Q: How does a nanobody hold a surface where exposed hydrophobic strands are bordered by charged and polar side chains? The target is TATA-box-binding protein from the TACK group.

Target sequence: MMLGELAIKIENVVASGALKNKIDLNAVIKMFPEAEYRPKKFPGVILRVKQPTATFLIFCSGKIVCVGAGSEREAETALRKLIRRLEDGGVLIAGEPDIQIKNVVASANLGGSVDLLRLYESTREMRGRVMYEPDQFPGLIYRMERPRAVLLIYSNGRLVCVGARREKDVHDAILKIHHELETKKLIYRG

Starting nanobody: EVQLVESGGGTVQPGGSLRLSCEVSGTDFDPIESGWDRQAPGKQRELVATISSKSKQTYADSVKGRFAISRDKDKNTVYLEMNNLKPEDTAVYYCDVLYGSKKSKLNSVSWGQGTQVTVSS

Co-folded model of the target and the binder:
Amino acid sequence: MMLGELAIKIENVVASGALKNKIDLNAVIKMFPEAEYRPKKFPGVILRVKQPTATFLIFCSGKIVCVGAGSEREAETALRKLIRRLEDGGVLIAGEPDIQIKNVVASANLGGSVDLLRLYESTREMRGRVMYEPDQFPGLIYRMERPRAVLLIYSNGRLVCVGARREKDVHDAILKIHHELETKKLIYRG
Amino acid sequence: EVQLVESGGGTVQPGGSLRLSCEVSGTDFDPIESGWDRQAPGKQRELVATISSKSKQTYADSVKGRFAISRDKDKNTVYLEMNNLKPEDTAVYYCDVLYGSKKSKLNSVSWGQGTQVTVSS
């Protein structure tokens, strides 16, 4: 089975950077007049950028979150670039930032429809980890431990993989669930 | 975009109780399901409890009858009431929120950084 046949697409990568010092959010707002700061609704500054497209969440604690990146490398690069821009604009940066990938979201297509009820019945030993209650949520929720991720499986064959910390883990999780579905003959391509 | 802050962890004696809180903040999110996992040193992360948007609850067999998950929609906070605690409950406890967005059509999950629970005799 080929990854291209599953049409795996990285939809979003979330990364965070933790500075050793607090950030003056008023200085950030002055540097970026397009930024949003509405502390009654959200405690950080929201800054949207275009090249590459990403959104930064900047907190007075020193935490900066990058969302909307297309890859791990893109997310890390975007965070490092923002931190340099803050420093160049006079924001104090103490020490090396702690940069971590927090979430990788991907989608895939299984190439056929999936019998979600049969899948649910075949995973009784995974109660709590596999949940299918279509009156609440139309997809089957599959909480995978190795690799750590949550898979949302829809009857039309669409997959969403959320909560992975690495792009490799996304691919491993999707391949693992695809193998299980194929082995149990739960994908219908007719 | 969604941030989780866990609190309420600590050290208790066997038979004691703790209440964990997970405050969720963010813009433009619709919760689908929230939950608590735990990880003891050297062990695999295990599911503890989940609560759906319609308040249907599930529990791991190891905590049934001792733990209760609940939610306050007004405060965007998920709770785990832990009673009759045992040394085996010692772990870092992590909350999660599975959510969607009307604007972006994407589903996602956020994980907290964890709060330590220690049950020592």
């Amino acid at each position: 089975m080929m990854l291209g046949e599953l049409a795996i697409k990285i939809e979003n990568v979330v990364a965070s950077g933790a500075l050793k010092n607090k950030i003056d959010l008023n200085a950030v707002i002055k540097m970026f007049p397009e930024a949003e700061y509405r502390p009654k609704k959200f405690p950080g500054v929201i800054l949207r950028v275009k090249q590459p497209t990403a959104t930064f969440l900047i907190f007075c604690s020193g935490k900066i979150v990058c969302v909307g990146a297309g890859s791990e490398r893109e997310a890390e690069t975007a965070l490092r670039k923002l931190i340099r821009r803050l420093e160049d604009g006079g924001v104090l940066i103490a020490g090396e930032p702690d940069i971590q990938i927090k979430n990788v979201v991907a989608s895939a297509n299984l190439g056929g429809s999936v019998d979600l009820l049969r899948l649910y019945e075949s995973t009784r030993e995974m109660r709590g980890r596999v949940m299918y209650e279509p009156d609440q949520f139309p997809g089957l929720i599959y909480r995978m431990e190795r690799p750590r991720a949550v898979l949302l499986i829809y009857s039309n064959g669409r997959l969403v993989c959320v909560g992975a910390r690495r792009e490799k883990d996304v691919h491993d999780a999707i391949l693992k669930i695809h193998h299980e579905l194929e082995t149990k003959k739960l994908i219908y391509r007719g | 975009e969604v941030q989780l802050v866990e609190s309420g962890g600590g050290t208790v004696q066997p038979g004691g109780s703790l209440r964990l809180s997970c405050e969720v903040s963010g813009t433009d999110f619709d919760p689908i399901e929230s939950g608590w996992d735990r990880q003891a040193p050297g062990k695999q992360r295990e599911l503890v409890a989940t609560i759906s948007s319609k308040s249907k609850q599930t529990y791991a067999d190891s905590v049934k009858g001792r733990f209760a998950i609940s939610r306050d929609k007004d405060k965007n906070t998920v709770y785990l009431e832990m009673n009759n605690l045992k040394p085996e409950d010692t772990a870092v406890y992590y909350c999660d929120v599975l959510y969607g967005s009307k604007k972006s059509k994407l589903n996602s999950v956020s994980w907290g950084q964890g709060t330590q629970v220690t049950v020592s005799s």

A: It has to satisfy both chemistries. Initially, binder L98 and V109 cover the target's hydrophobic I141, L152 and V162, while binder E33 and D96 pair with target R143. Numbering runs sequentially along each chain, without an antibody scheme. All structures and outcomes here are computed predictions rather than measurements. Each variant is compared with the baseline, the best design so far.

Q: Do T58L and N107F together help or harm binding?

A: They harm predicted binding greatly. In the baseline, binder T58 touches target M131, and binder N107 rests on target L152 and hydrogen-bonds to Y154. Phenylalanine cannot make that bond, but the variant has no reliable placement, and neither replacement can be blamed alone.

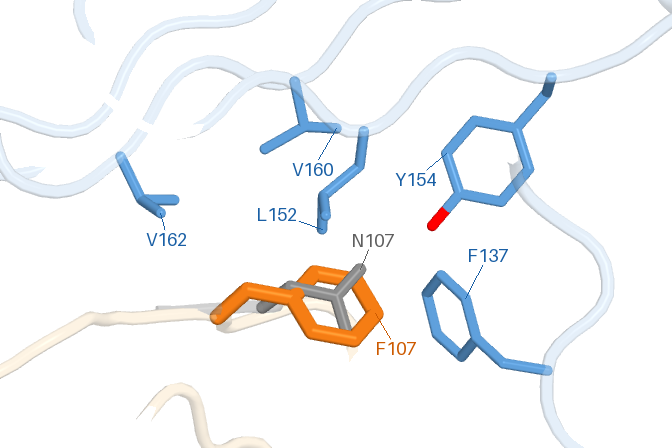
N107F is shown with the old side chain gray, the new one orange, and target residues including L152 and Y154 blue. Each close-up shows one of several predicted models, with close polar atoms joined by dashes; the discussion ignores those that don't recur across predictions.

Q: Would a variant with I32Q, T50S, L106I and S108A lose grip?

A: Yes, its predicted grip loosens sharply. The replacements put at risk binder I32's packing on target F137 and binder S108's hydrogen bond to target N103, though the modelled complex is too uncertain to show what gives way.

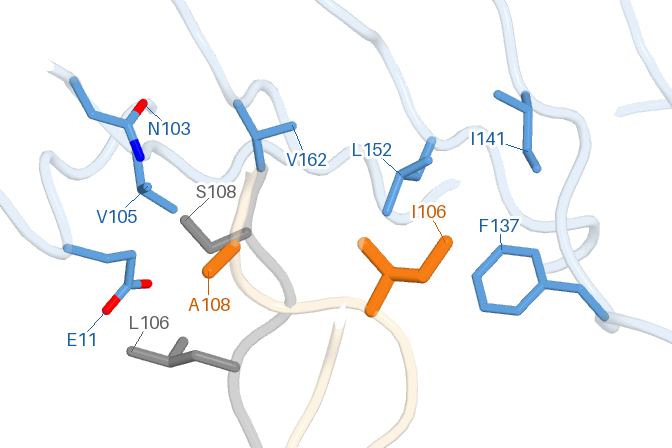
L106I and S108A are overlaid on the earlier pose, near target E11, N103 and V162.

Q: True or false: T58I favors binding.

A: True in the prediction, and it becomes the baseline. Threonine at this CDR2 position meets only target M131, whereas isoleucine also reaches R127 and G128. Broader packing on that loop plausibly outweighs the polar contacts lost elsewhere.

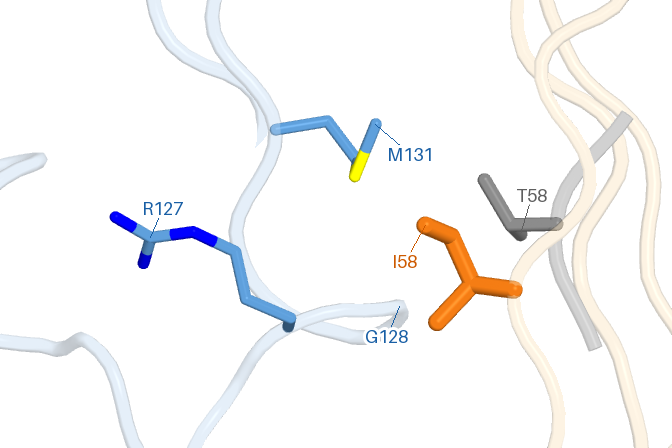
T58I sits beside target R127, G128 and M131.

Q: Tell me plainly whether E33Q with G100Y helps or harms.

A: It helps in the prediction, and both carry forward. In CDR1, binder residue 33 trades its salt bridge with target R143 for a hydrogen bond, so a charge seems unnecessary there. Binder residue 100 makes no lasting contact before or after, but the credit cannot be divided.

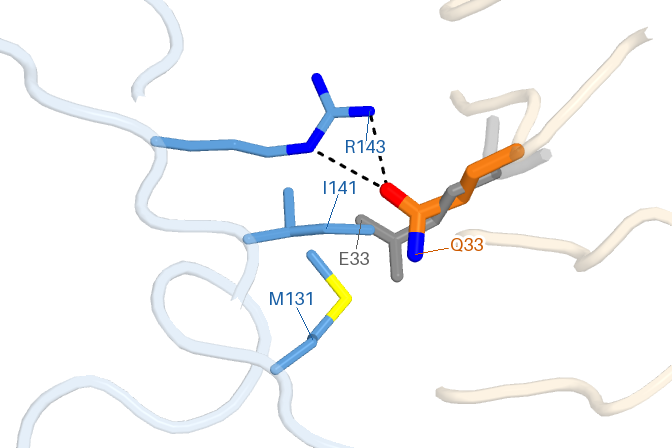
E33Q appears with target M131, I141 and R143.

Q: Would L98V with N107I loosen the grip?

A: Yes, the predicted loss is large. In CDR3, the shorter V98 keeps target I141 but loses L152, while binder I107 touches target L152 and adds F137. The pose shifts and binder I32 leaves F137, suggesting that the new packing displaces the old.

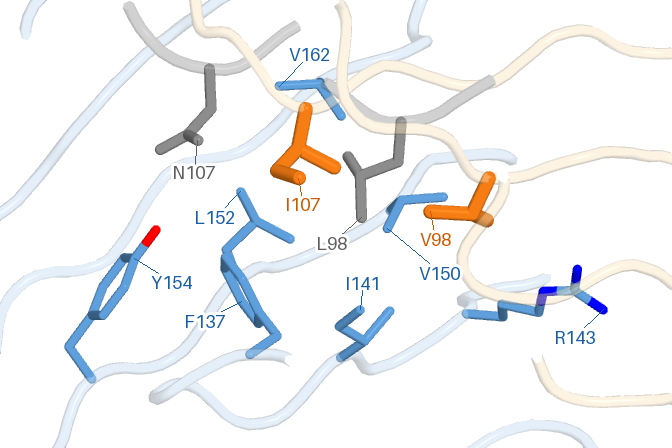
N107I and L98V face target F137, I141 and L152.

Q: True or false: V109I improves on the baseline.

A: False; predicted binding is about the same, so valine stays. Either CDR3 residue lies against target V162 and bonds through its backbone to target N103, so the extra carbon appears to add little.

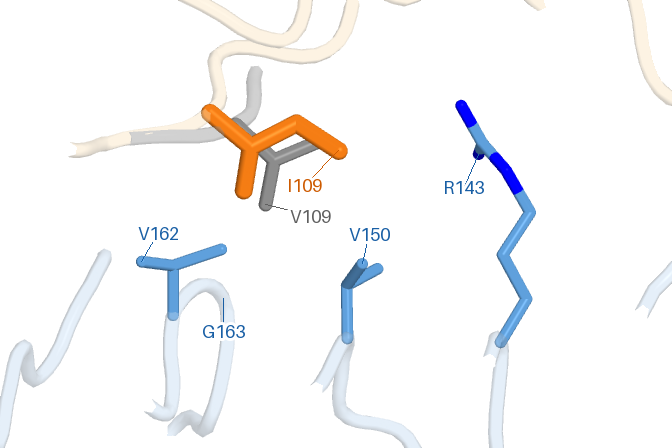
V109I is drawn near target V150, V162 and G163.

Q: Does L106R help or harm?

A: Neither, really, in the prediction, and leucine stays. Arginine keeps this CDR3 position's contact with target E11 and adds a salt bridge to it. The cost of drawing both charges out of water may cancel the gain.

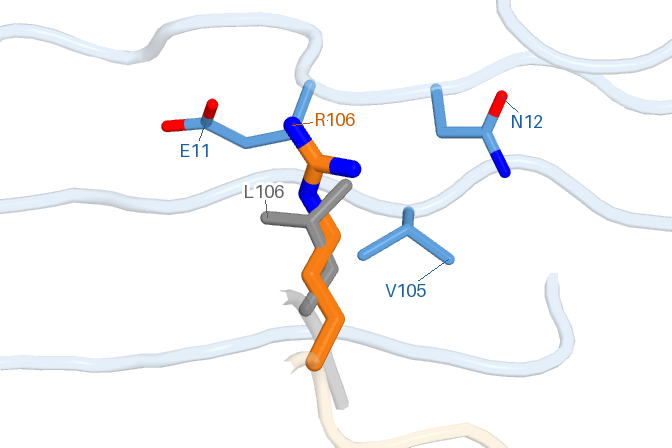
L106R lies by target E11, N12 and V105.

Q: Would the L106F variant lose grip?

A: Yes, its modelled grip loosens. Phenylalanine extends beyond target E11 to N12 and V105, while binder K54 loses its bond to the backbone of target D135. The ring may suit this partly polar patch poorly, despite touching more of it.

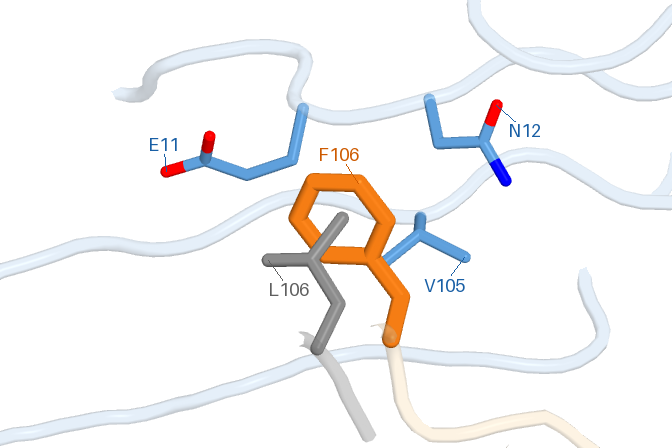
L106F is shown against target E11, N12 and V105.

Q: True or false: relative to the baseline, V109M favors binding.

A: False; computed binding hardly changes, and valine is kept. Methionine holds the contacts with target N103 and V162 and also reaches V150 and G163. Losses elsewhere, including binder D37's salt bridge with target R129, may offset that wider coverage.

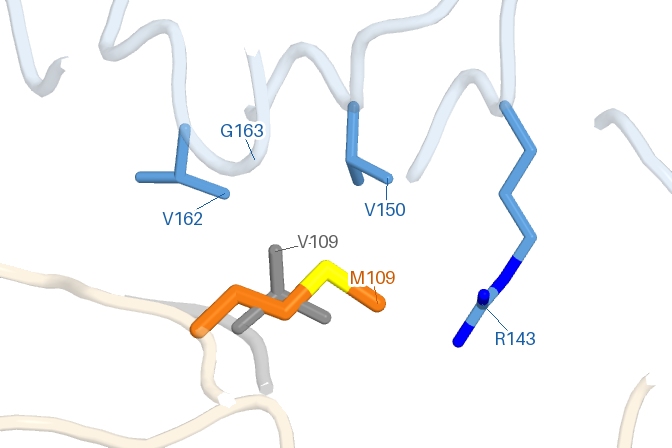
V109M is shown with target V150, V162 and G163.

Q: Does K54S help or harm binding?

A: It helps in the prediction, and it joins the baseline. In CDR2, lysine bonds to the backbone of target D135; serine bonds to E133 instead and still touches Q136. Binder S52 also switches to target E133, so short hydroxyl side chains seem to suit that carboxylate.

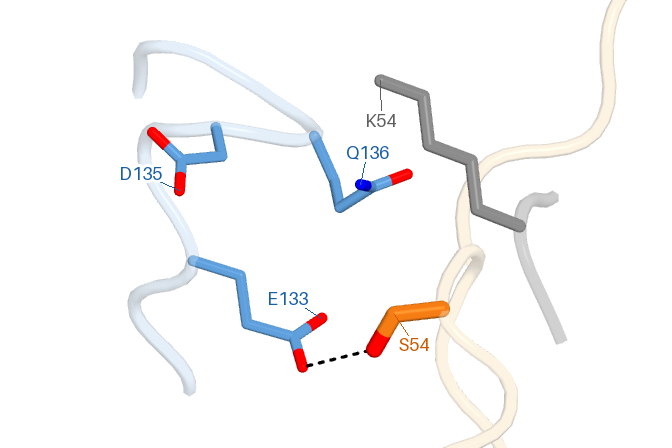
K54S appears beside target E133, D135 and Q136.

Q: Would D96E loosen the binder's hold?

A: No, the predicted hold is about the same, so aspartate remains. Both acids form a salt bridge from CDR3 to target R143, whose flexible side chain probably accommodates either length.

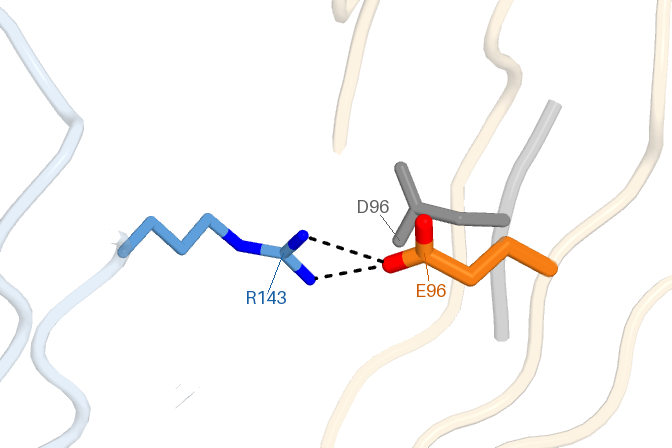
D96E faces target R143.

Q: True or false: T50S favors binding.

A: False; it is expected to weaken binding. In CDR2, threonine both presses on target G128 and bonds to its backbone, whereas serine only grazes G128 and M131. Threonine's methyl group may supply packing and orient the hydroxyl.

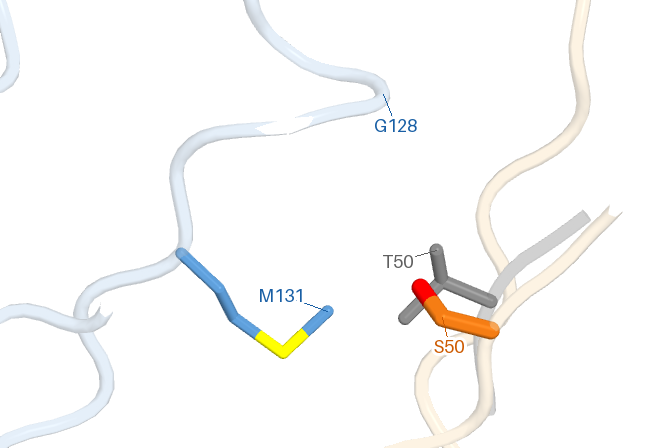
T50S is drawn with target G128 and M131.

Q: Do S52P, I58V, N107D and S108A together help or harm?

A: They harm predicted binding severely. Binder P52 loses serine's hydrogen bond to target E133, binder A108 loses the one to target N103, and binder V58 no longer reaches target R127. Binder D107 keeps asparagine's contacts but puts a charge beside target L152. Any of these could contribute.

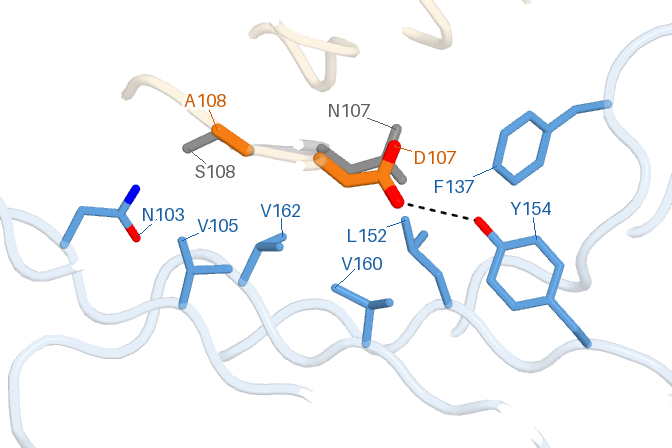
N107D and S108A lie near target N103, L152 and Y154.

Q: Would a variant with S53P, K56R, I58G and V109I lose grip?

A: No, its predicted grip tightens, and all four carry forward. Binder P53 adds target M131 to serine's contact with Q136, and may stiffen CDR2. Binder R56, like the lysine, hardly meets the target, and G58 gives up most of isoleucine's packing, which therefore seems dispensable in this combination. Binder I109 stays on target V162 and bonds through its backbone to N103, a bond that comes and goes with valine. V109I alone is neutral on an earlier baseline, so the source of the gain is unresolved.

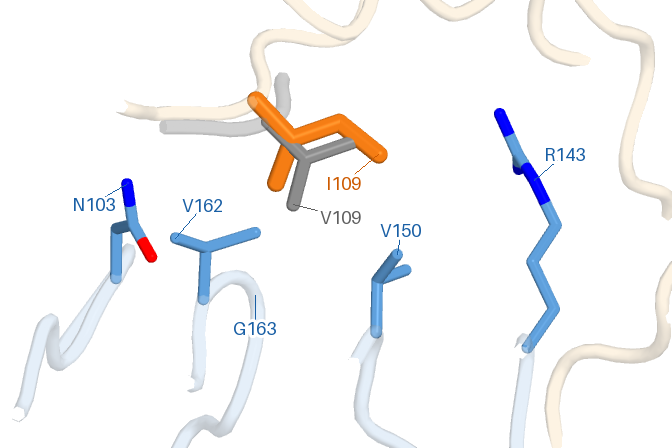
V109I appears with target N103, V150 and V162.

Q: True or false: I109S favors binding.

A: False; computed binding weakens. Serine keeps the contacts with target N103 and V162 and even adds a bond to the backbone of G163. That apparently cannot replace a hydrophobic side chain covering V162.

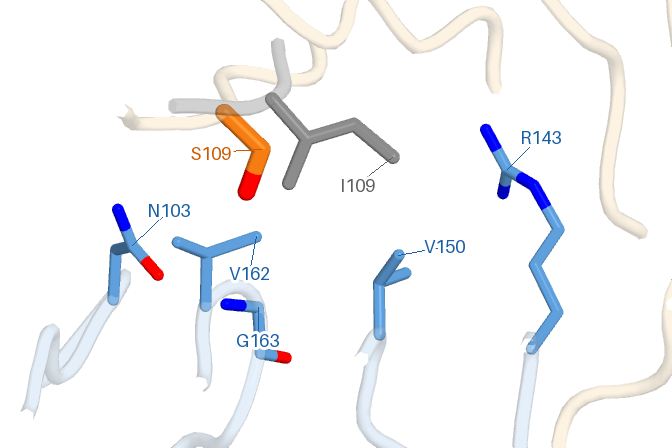
I109S sits near target N103, V162 and G163.

Q: Tell me whether I51L with P53R helps or harms.

A: Neither; predicted binding is essentially unchanged, and the baseline stands. Binder residue 51 has no lasting target contact in either form. Binder R53 gives up proline's packing on target M131 but bonds to the backbone of Q136, perhaps an even trade.

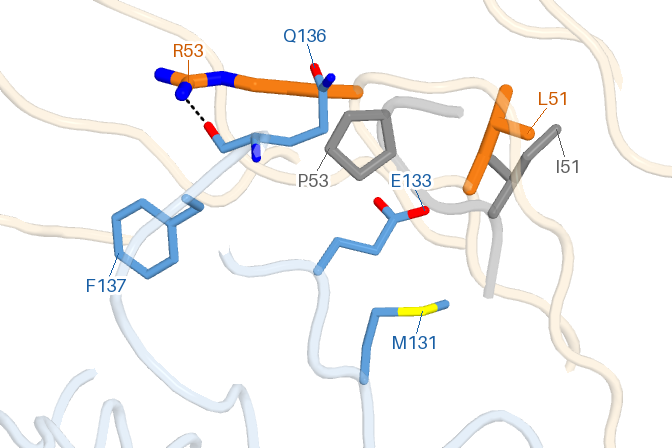
P53R and I51L are drawn with target M131, E133 and Q136.

Q: Which design comes out best overall?

A: The one carrying E33Q, S53P, K54S, K56R, T58G, G100Y and V109I. It is predicted to bind far better than the starting nanobody, with a confidently modelled interface.

Final nanobody: EVQLVESGGGTVQPGGSLRLSCEVSGTDFDPIQSGWDRQAPGKQRELVATISPSSRQGYADSVKGRFAISRDKDKNTVYLEMNNLKPEDTAVYYCDVLYYSKKSKLNSISWGQGTQVTVSS

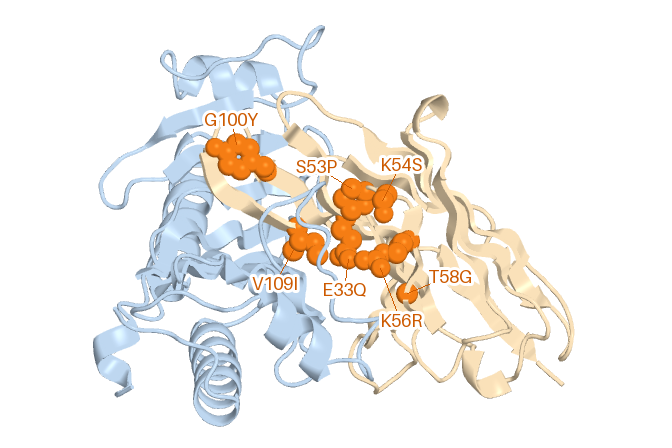
The final complex shows the target in pale blue and the binder in pale orange, with side chains that differ from the start as orange spheres.

Q: What does this target want from a binder?

A: The predictions favor hydrophobic cover for the target's strands: binder L98 on target I141, V150 and L152, and valine, isoleucine or methionine at binder 109 on target V162. Nearby, binder I32 rests on target F137, while binder N107 and S108 hydrogen-bond to target Y154 and N103. Target R143 takes either acid at binder 96 and accepts a neutral glutamine at 33. Along the target's loop, the models favor small hydroxyl side chains, with binder T50 on target G128 and binder S52 and S54 on target E133.

They disfavor serine at binder 50 or 109 and phenylalanine at 106. Every variant that alters binder 32, 98, 107 or 108 fares far worse in the predictions, so those residues are best kept, although none is changed on its own.